The target was a bacterial diamine N-acetyltransferase.

Target sequence: MTILETERLTLRKLSVDDAPFMLDLLNQPSFIQFIGDRGVRTLDDARDFIAKRYIPAYERLGFGIYLTSLKEDQTPIGICGLVKRDGLDDVDVGYAYLPKYWSKGYASESVSAVLAYARDELGIHRILGITTPDNTGSIRVLEKAGLKFERMVTLPGEEADLKLFAMDV

Starting minibinder: SYDFERMDEQELLDAYFELALQFIRGELSEEEFRANVEEIRRVSKEKGYEKADEYEQFYQSALAAKKRGGKPLPTFFQN

A model of the two together, with the target as the first chain:
Amino acid sequence: MTILETERLTLRKLSVDDAPFMLDLLNQPSFIQFIGDRGVRTLDDARDFIAKRYIPAYERLGFGIYLTSLKEDQTPIGICGLVKRDGLDDVDVGYAYLPKYWSKGYASESVSAVLAYARDELGIHRILGITTPDNTGSIRVLEKAGLKFERMVTLPGEEADLKLFAMDV
Amino acid sequence: SYDFERMDEQELLDAYFELALQFIRGELSEEEFRANVEEIRRVSKEKGYEKADEYEQFYQSALAAKKRGGKPLPTFFQN
């Protein structure tokens, strides 16, 4: 069931049937460079990952990470949504797209829509974005969506300093 | 070996990430990785590709990922 639509995209909850797409995404060389290796190697691994990592958030929180597909043909292209993590007082927006869909404005389009959805449907009025200092693509998407740099943070259990961006919606 | 001169912008980007993955996994030396990235940047600039100026930041991100040993970050990356 679609959670929201944009000009070109639909966003819906993940299901275990999305495992082939998630297996492909999580093993993209670009995903491994920017996000890391999740250790997901088989379709069964991917089903398990979806069932344990993403699906529980929808019931517990009322939001999570959604599958992003092209509206025109329902081709999955990536993921986008909201995360509540330890170490931050507010939710943060996140996304990851297959490289063939980069530089087409899809990330900015979905992020902006997720921000509006959070405000209008979820009653969330402050949203964060965190990224490594070297991720200029992420920084541009966050800034274009209206988030502004506030401070550096180090999350619990992490050594890397991250840039924290925020927006009051 | 790669023939970067024959690649379009997406093919160069894909080649970059394949090399970066090899580097992160220890299958490609930093010296070889850097040399290939410099060639990708040069070709991208010559052809006027939009991502030509992004490869330095991609390279720095790969160095950071190598130091993390491929450990997942709590963030999502964008383009």

All structures described here, and every gain, loss or lack of change, were computed rather than measured.

## Variant 1

The binder edits Q57S, S61G and T75V were together predicted to be beneficial. In the binder's C-terminal loop, T75 had packed against target I130, and the similarly shaped but nonpolar valine also reached target I35 and L162. Removing a hydroxyl from these hydrophobic surroundings may have helped.

In helix 3, both smaller residues gave up contacts: position 57 its packing on target T136, and position 61 its packing on target F34 and hydrogen bonds to Q33 and D134. Binder E54 gained a hydrogen bond to target T136. This variant became the parent.

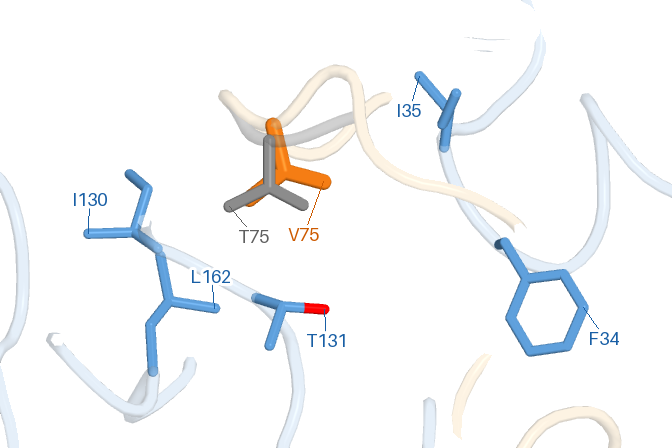
Binder edit T75V near target I35, I130 and L162, with the old side chain in gray, the new one in orange and target residues in blue. Each close-up shows one of several predicted models, with close polar atoms joined by dashes; the text goes by what most predictions agree on, which may be fewer bonds.

## Variant 2

Combining F17L, E18Q, R25Q and F77H was computed to be strongly unfavorable. From helix 1, binder F17 had spanned target P29, S30, Q33, F34 and W102, whereas the smaller leucine reached only S30 and P99. In the terminal loop, H77 added a side-chain hydrogen bond to target N135 but lost much of the phenylalanine's packing, including that on V93, I130 and L142. Binder positions 18 and 25 had little target contact before or after. The parent was retained.

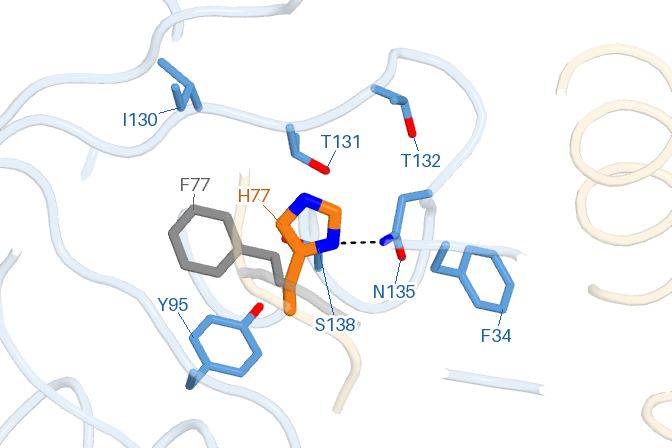
Binder edit F77H among target Y95, I130, N135 and S138.

## Variant 3

Q10M with K51Y was predicted to be beneficial. Binder Q10, in helix 1, had only grazed target P99 and K100, while methionine packed against both. At loop position 51, tyrosine hydrogen-bonded to target S103 as lysine had, and added packing on W102. Each edit supplied nonpolar contact, so either could have produced the gain. Both were carried forward.

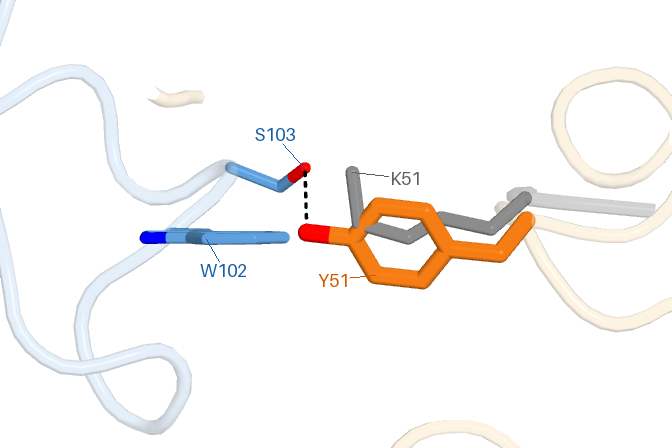
Binder edit K51Y beside target W102 and S103.

## Variant 4

The set F17L, L21F, P72A and Q78A was predicted to be strongly deleterious. Binder L17 again lost most of the aromatic ring's contacts, and F21 merely reached the same target residues as leucine, P29 and I32. In the terminal loop, A72 lost packing on target D37, and A78 was too short to preserve the glutamine's packing on target F34 and W102. The recurrence of F17L made it a suspect, although it was never tested alone. None of these edits was kept.

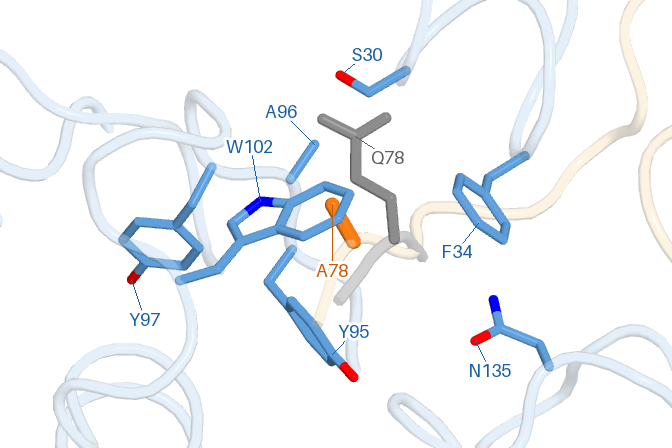
Binder edit Q78A near target F34, Y95, Y97 and W102.

## Variant 5

E50D, Y51R, A62R and P72R were computed to be highly unfavorable as a group. The model could not place this binder reliably, so no new contacts could be read. In the parent, E50 had lain at the edge of target S103, Y51 against W102, A62 against Q33, and P72 along G36 to R38. Arginine might have crowded the space held by alanine or been repelled by target R38, but these were only possibilities. The parent stayed.

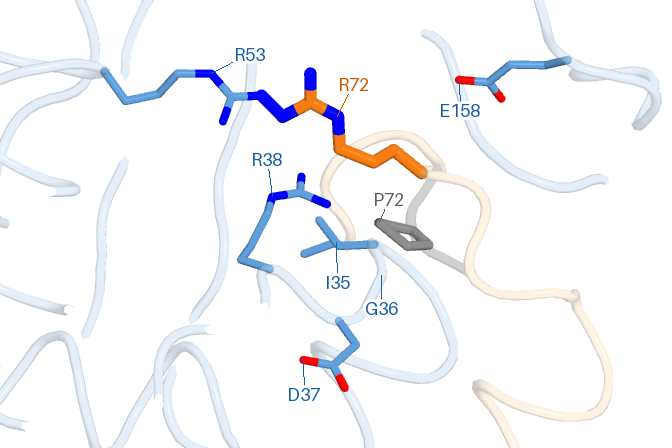
Binder edit P72R with target G36, D37 and R38.

## Variant 6

A beneficial effect was predicted for F23L, F77Q, Q78I and N79G together. Binder Q78 had packed on target F34 and W102. Isoleucine instead settled against target F31, F34, I35 and A96 and formed backbone hydrogen bonds with Y95 and Y97. A β-branched hydrophobic residue favors an extended backbone, which may have suited pairing with this target strand.

Binder Q77 kept the phenylalanine's backbone pairing with target Y95 and added hydrogen bonds to the V93 backbone and N135. Binder F76 gained packing on target F31 and I79. G79 gave up the asparagine's packing on target W102, and position 23 stayed away from the interface. All four edits entered the parent.

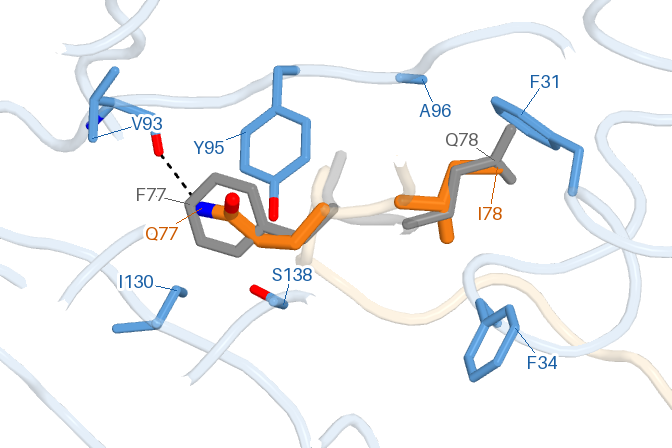
Binder edits F77Q and Q78I among target F31, F34, V93, Y95 and A96.

## Variant 7

Pairing E50H with P74V was computed to be unfavorable. Binder H50 still hydrogen-bonded to target S103 and now packed on it. V74 kept the backbone hydrogen bond to target R85 and added one to E158, but lost the proline's packing on L155. Nearby, binder Q77 bonded to the backbone of target I130 and lost its pairing with Y95, suggesting a costly shift in the loop. The pair was dropped.

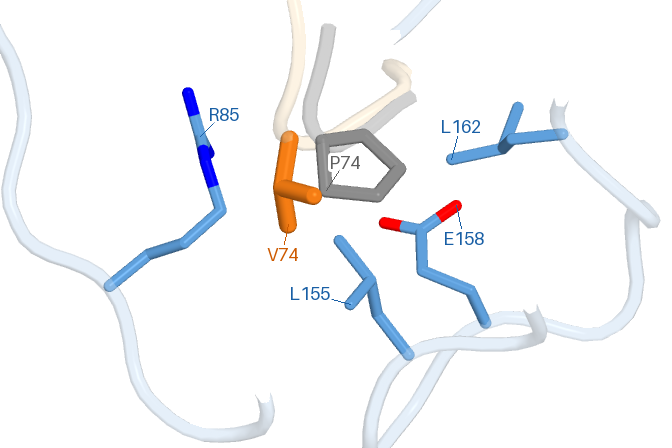
Binder edit P74V beside target R85, L155 and E158.

## Variant 8

Y51M and G70S were jointly predicted to be deleterious. Methionine, with neither ring nor hydroxyl, lost the packing on target W102 and the hydrogen bond to S103 that binder Y51 had provided. In the terminal loop, S70 preserved the glycine's backbone pairing with target D37. The contacts therefore pointed to position 51 as the likelier cause. The parent was unchanged.

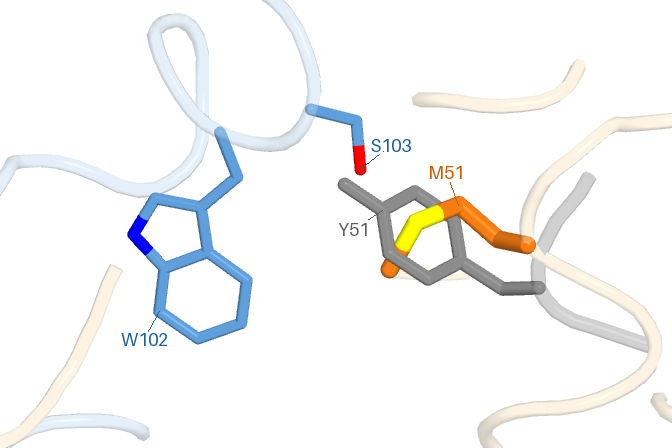
Binder edit Y51M next to target W102 and S103.

## Variant 9

The isomer swaps L13I, L73I and I78L were predicted to be neutral overall. In helix 1, I13 lost the leucine's contact with target W102, while I73 kept its backbone pairing with target I35 and added packing there. Binder L78 retained the isoleucine's contacts and also reached target S30 and W102. Position 78 thus seemed to accept either aliphatic shape, without requiring β-branching. These edits were not adopted.

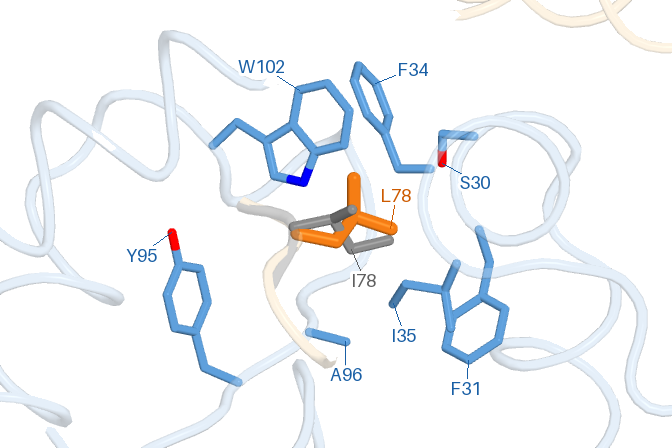
Binder edit I78L among target F31, F34, I35, A96 and W102.

## Variant 10

For M10F, G61T, P74N and F76Y, the computed effect was strongly unfavorable. Binder F76 had occupied a largely hydrophobic pocket formed by target F31, I35, Y54, I65, I79 and G94. Tyrosine hydrogen-bonded to target Y54 but lost I35 and I65, so its hydroxyl may have fitted poorly.

Binder N74 gained a side-chain hydrogen bond to target R85 while losing packing on L155 and E158. F10 matched the methionine's contacts, and T61 added packing on target Q33 and F34, where glycine had made little contact. The parent was kept.

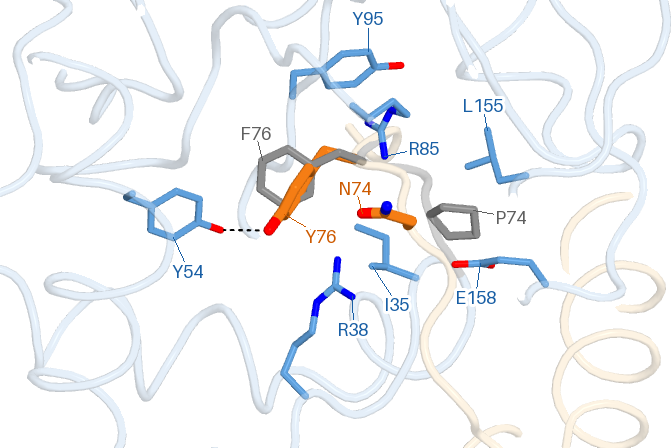
Binder edits F76Y and P74N with target I35, Y54, R85 and L155.

## Variant 11

P72M plus Q77Y was predicted to be deleterious. Binder M72 extended the proline's contact with target R38 to F31, I35 and G36. Y77 kept the backbone pairing with target Y95 and packed on S138, but lost the glutamine's hydrogen bonds to V93 and N135 and its packing on Y95 and T131. The large ring may have fitted this loop conformation poorly, or the loop may have missed the proline's rigidity. Neither edit was retained.

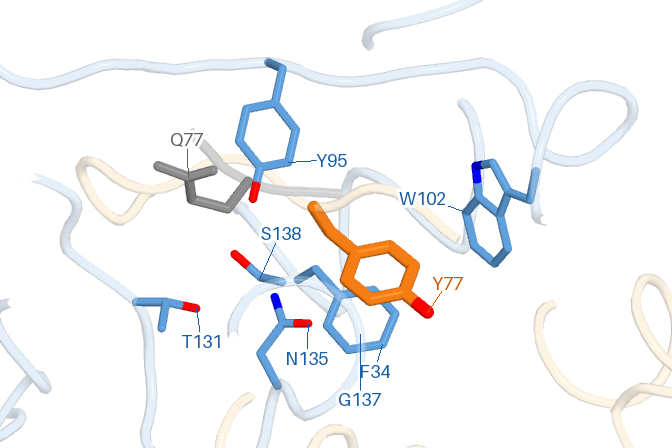
Binder edit Q77Y near target Y95, T131, N135 and S138.

## Variant 12

Together, F17N, Y51L, F58M and G61Y were computed to be highly unfavorable. No dependable binding arrangement emerged. The edits removed three binder rings that had rested on target F34, W102 or both, and put a bulky tyrosine where glycine had sat close to target Q33 and D134. Lost packing and crowding were both plausible causes, and the parent remained in place.

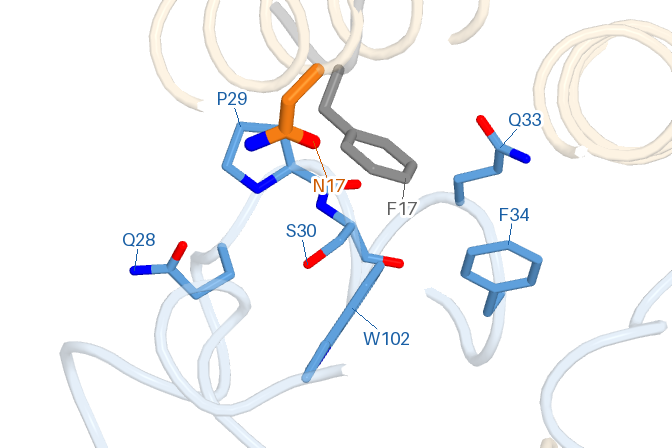
Binder edit F17N near target P29, S30, Q33, F34 and W102, with the variant laid onto the parent's pose.

## Variant 13

A deleterious outcome was predicted for E18R, Y51K and G61S. Restoring binder S61 brought back hydrogen bonds to target Q33 and D134 and packing on F34. Restoring K51, however, left only faint contact with target W102 and S103, much as methionine had. R18, like the glutamate, just brushed target P29. Losing the tyrosine apparently outweighed the regained bonds, and the variant was set aside.

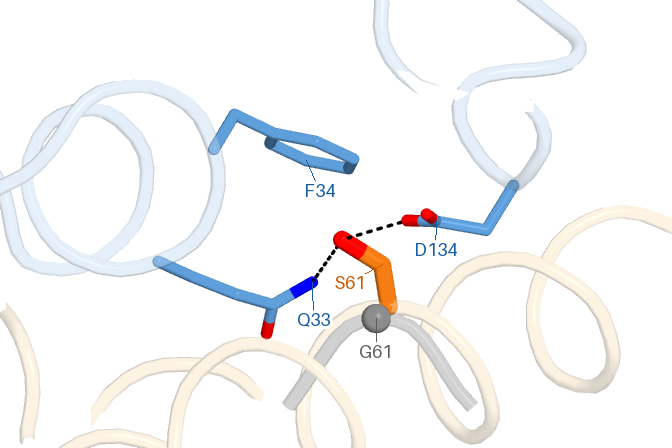
Binder edit G61S beside target Q33, F34 and D134.

## Variant 14

E18R, G61S and Q77A were predicted to be neutral in combination. Binder R18 remained peripheral, and S61 hydrogen-bonded to target Q33 and packed on F34 and D134. A77 lost the glutamine's bond to target V93 and packing on T131, but kept both backbone interactions, with Y95 and N135.

Position 77 thus appeared to contribute largely through its backbone, unless the other edits masked a loss. Since E18R and G61S also occurred in variant 13, the comparison further implicated Y51K there. The parent did not change.

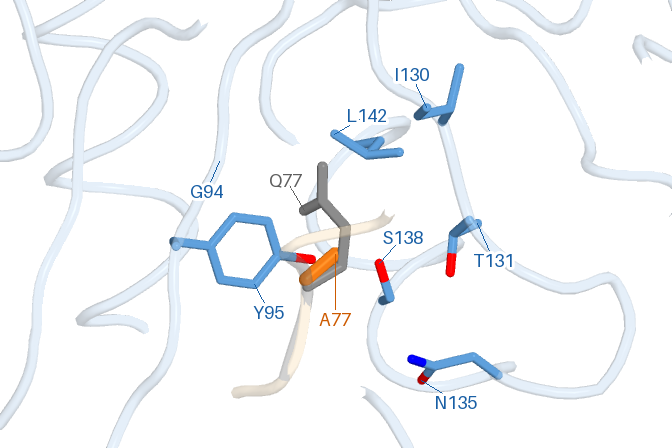
Binder edit Q77A near target Y95, T131 and N135.

## Variant 15

The four enlargements A20M, A65M, L73R and V75I were computed to be strongly unfavorable. Beyond the alanines' contacts with target Q33, binder M20 reached P29 and M65 reached G36. R73 kept its pairing with target I35, bonded to the F34 backbone and packed on T132. I75 touched the same target residues as valine.

Meanwhile, binder I24 and A62 both lost packing on target Q33. The added bulk may have disturbed the helices around that residue, though the contacts offered no clear explanation for so large a drop. All four edits were discarded.

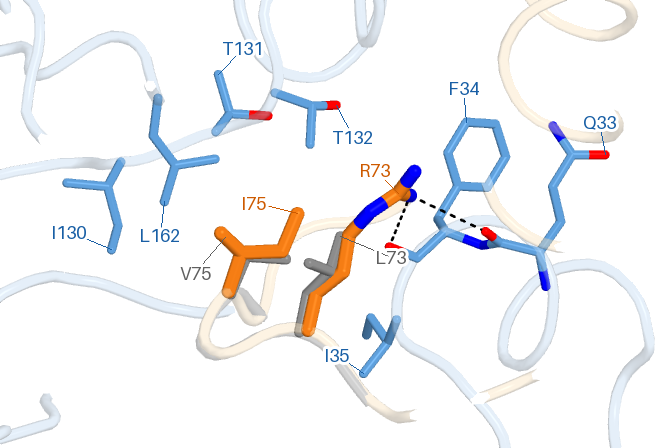
Binder edits V75I and L73R with target F34, I35, I130, T132 and L162.

## Variant 16

P74N with F76M was predicted to be neutral. Binder N74 added hydrogen bonds to target R85 and E158 and kept the proline's packing on L155. M76 lost target F31, I35 and G94 but still packed on Y54, I65 and I79, suggesting that a flexible nonpolar chain could serve in this pocket. The result also suggested that P74N alone did not account for variant 10. The parent was retained.

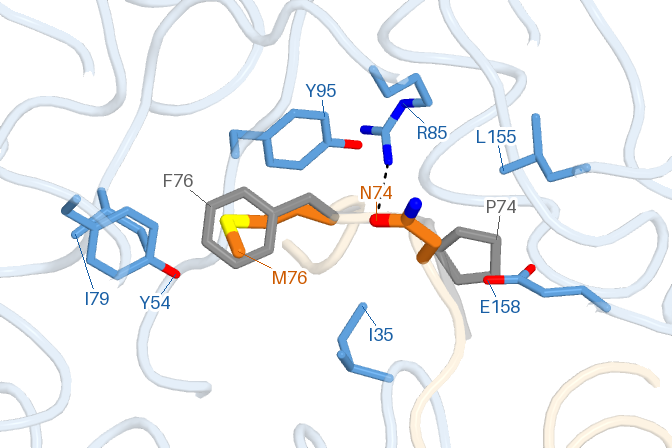
Binder edits F76M and P74N with target Y54, I79, R85 and L155.

## Variant 17

S57F, P72G, V75L and G79D were predicted to be strongly deleterious as a set. Binder F57 still packed on target T136 but lost the serine's hydrogen bond. G72 gave up packing on target R38, while L75 matched the valine's contacts. D79 gained a bond to the backbone of target S103 and packing on A107.

Unedited binder residues also lost contacts: F76 with target F31, Q77 with T131, and I78 its backbone pairing with Y97. The terminal loop seemed to have become less well seated. These edits were not kept.

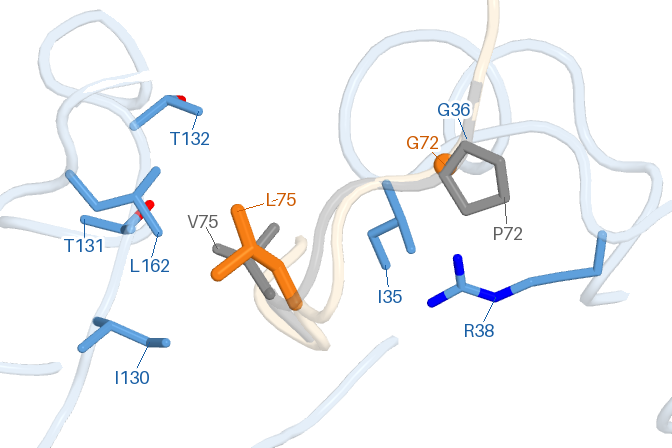
Binder edits V75L and P72G with target R38, I130, T131 and L162.

## Variant 18

The reversions M10Q, S57Q and Q77F were computed to be unfavorable. Binder Q10 lost packing on target P99 and K100, and Q57 lost the hydrogen bond to target T136. F77 kept its pairing with target Y95 but not the bonds to V93 and N135. Binder Y51, A62 and A65 also lost packing, so the cost could not be assigned to one edit. The parent stayed.

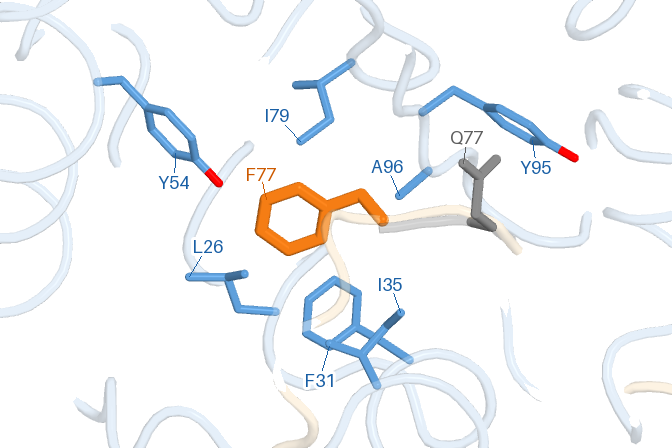
Binder edit Q77F with target F31, I35, Y54, I79 and Y95.

## The final design

Variant 6 was the best overall, with a confidently modelled interface and a large predicted improvement over the start. It carried Q10M, F23L, K51Y, Q57S, S61G, T75V, F77Q, Q78I and N79G.

Final sequence: SYDFERMDEMELLDAYFELALQLIRGELSEEEFRANVEEIRRVSKEKGYEYADEYESFYQGALAAKKRGGKPLPVFQIG

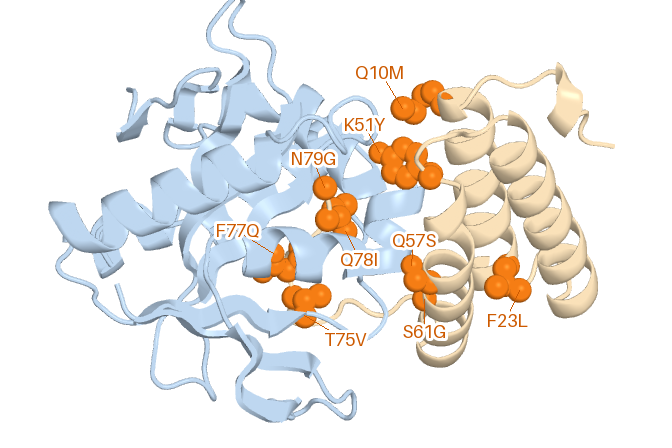
The final complex, with the target in pale blue, the binder in pale orange and side chains that differ from the start as orange spheres.

The predictions favored a terminal binder loop that paired its backbone with target D37, I35, Y95 and Y97. Along it, they favored valine at 75 against target I130 and L162, phenylalanine or methionine at 76 in the pocket by target Y54 and I79, and isoleucine or leucine at 78 against target F31, F34 and I35. At 77, glutamine or alanine fared better than aromatic residues once I78 was present.

Outside this loop, they favored binder F17 across target P29, F34 and W102, Y51 against target W102 and S103, M10 on target P99 and K100, and serine at 57 by target T136. Because edits always came in groups, these preferences remained inferences. The changes to avoid, by these predictions, were replacing F17, Y51 or P72, adding a hydroxyl at 76, and enlarging the small binder residues at 20, 61, 62 and 65 around target Q33, apart from a tolerated serine at 61.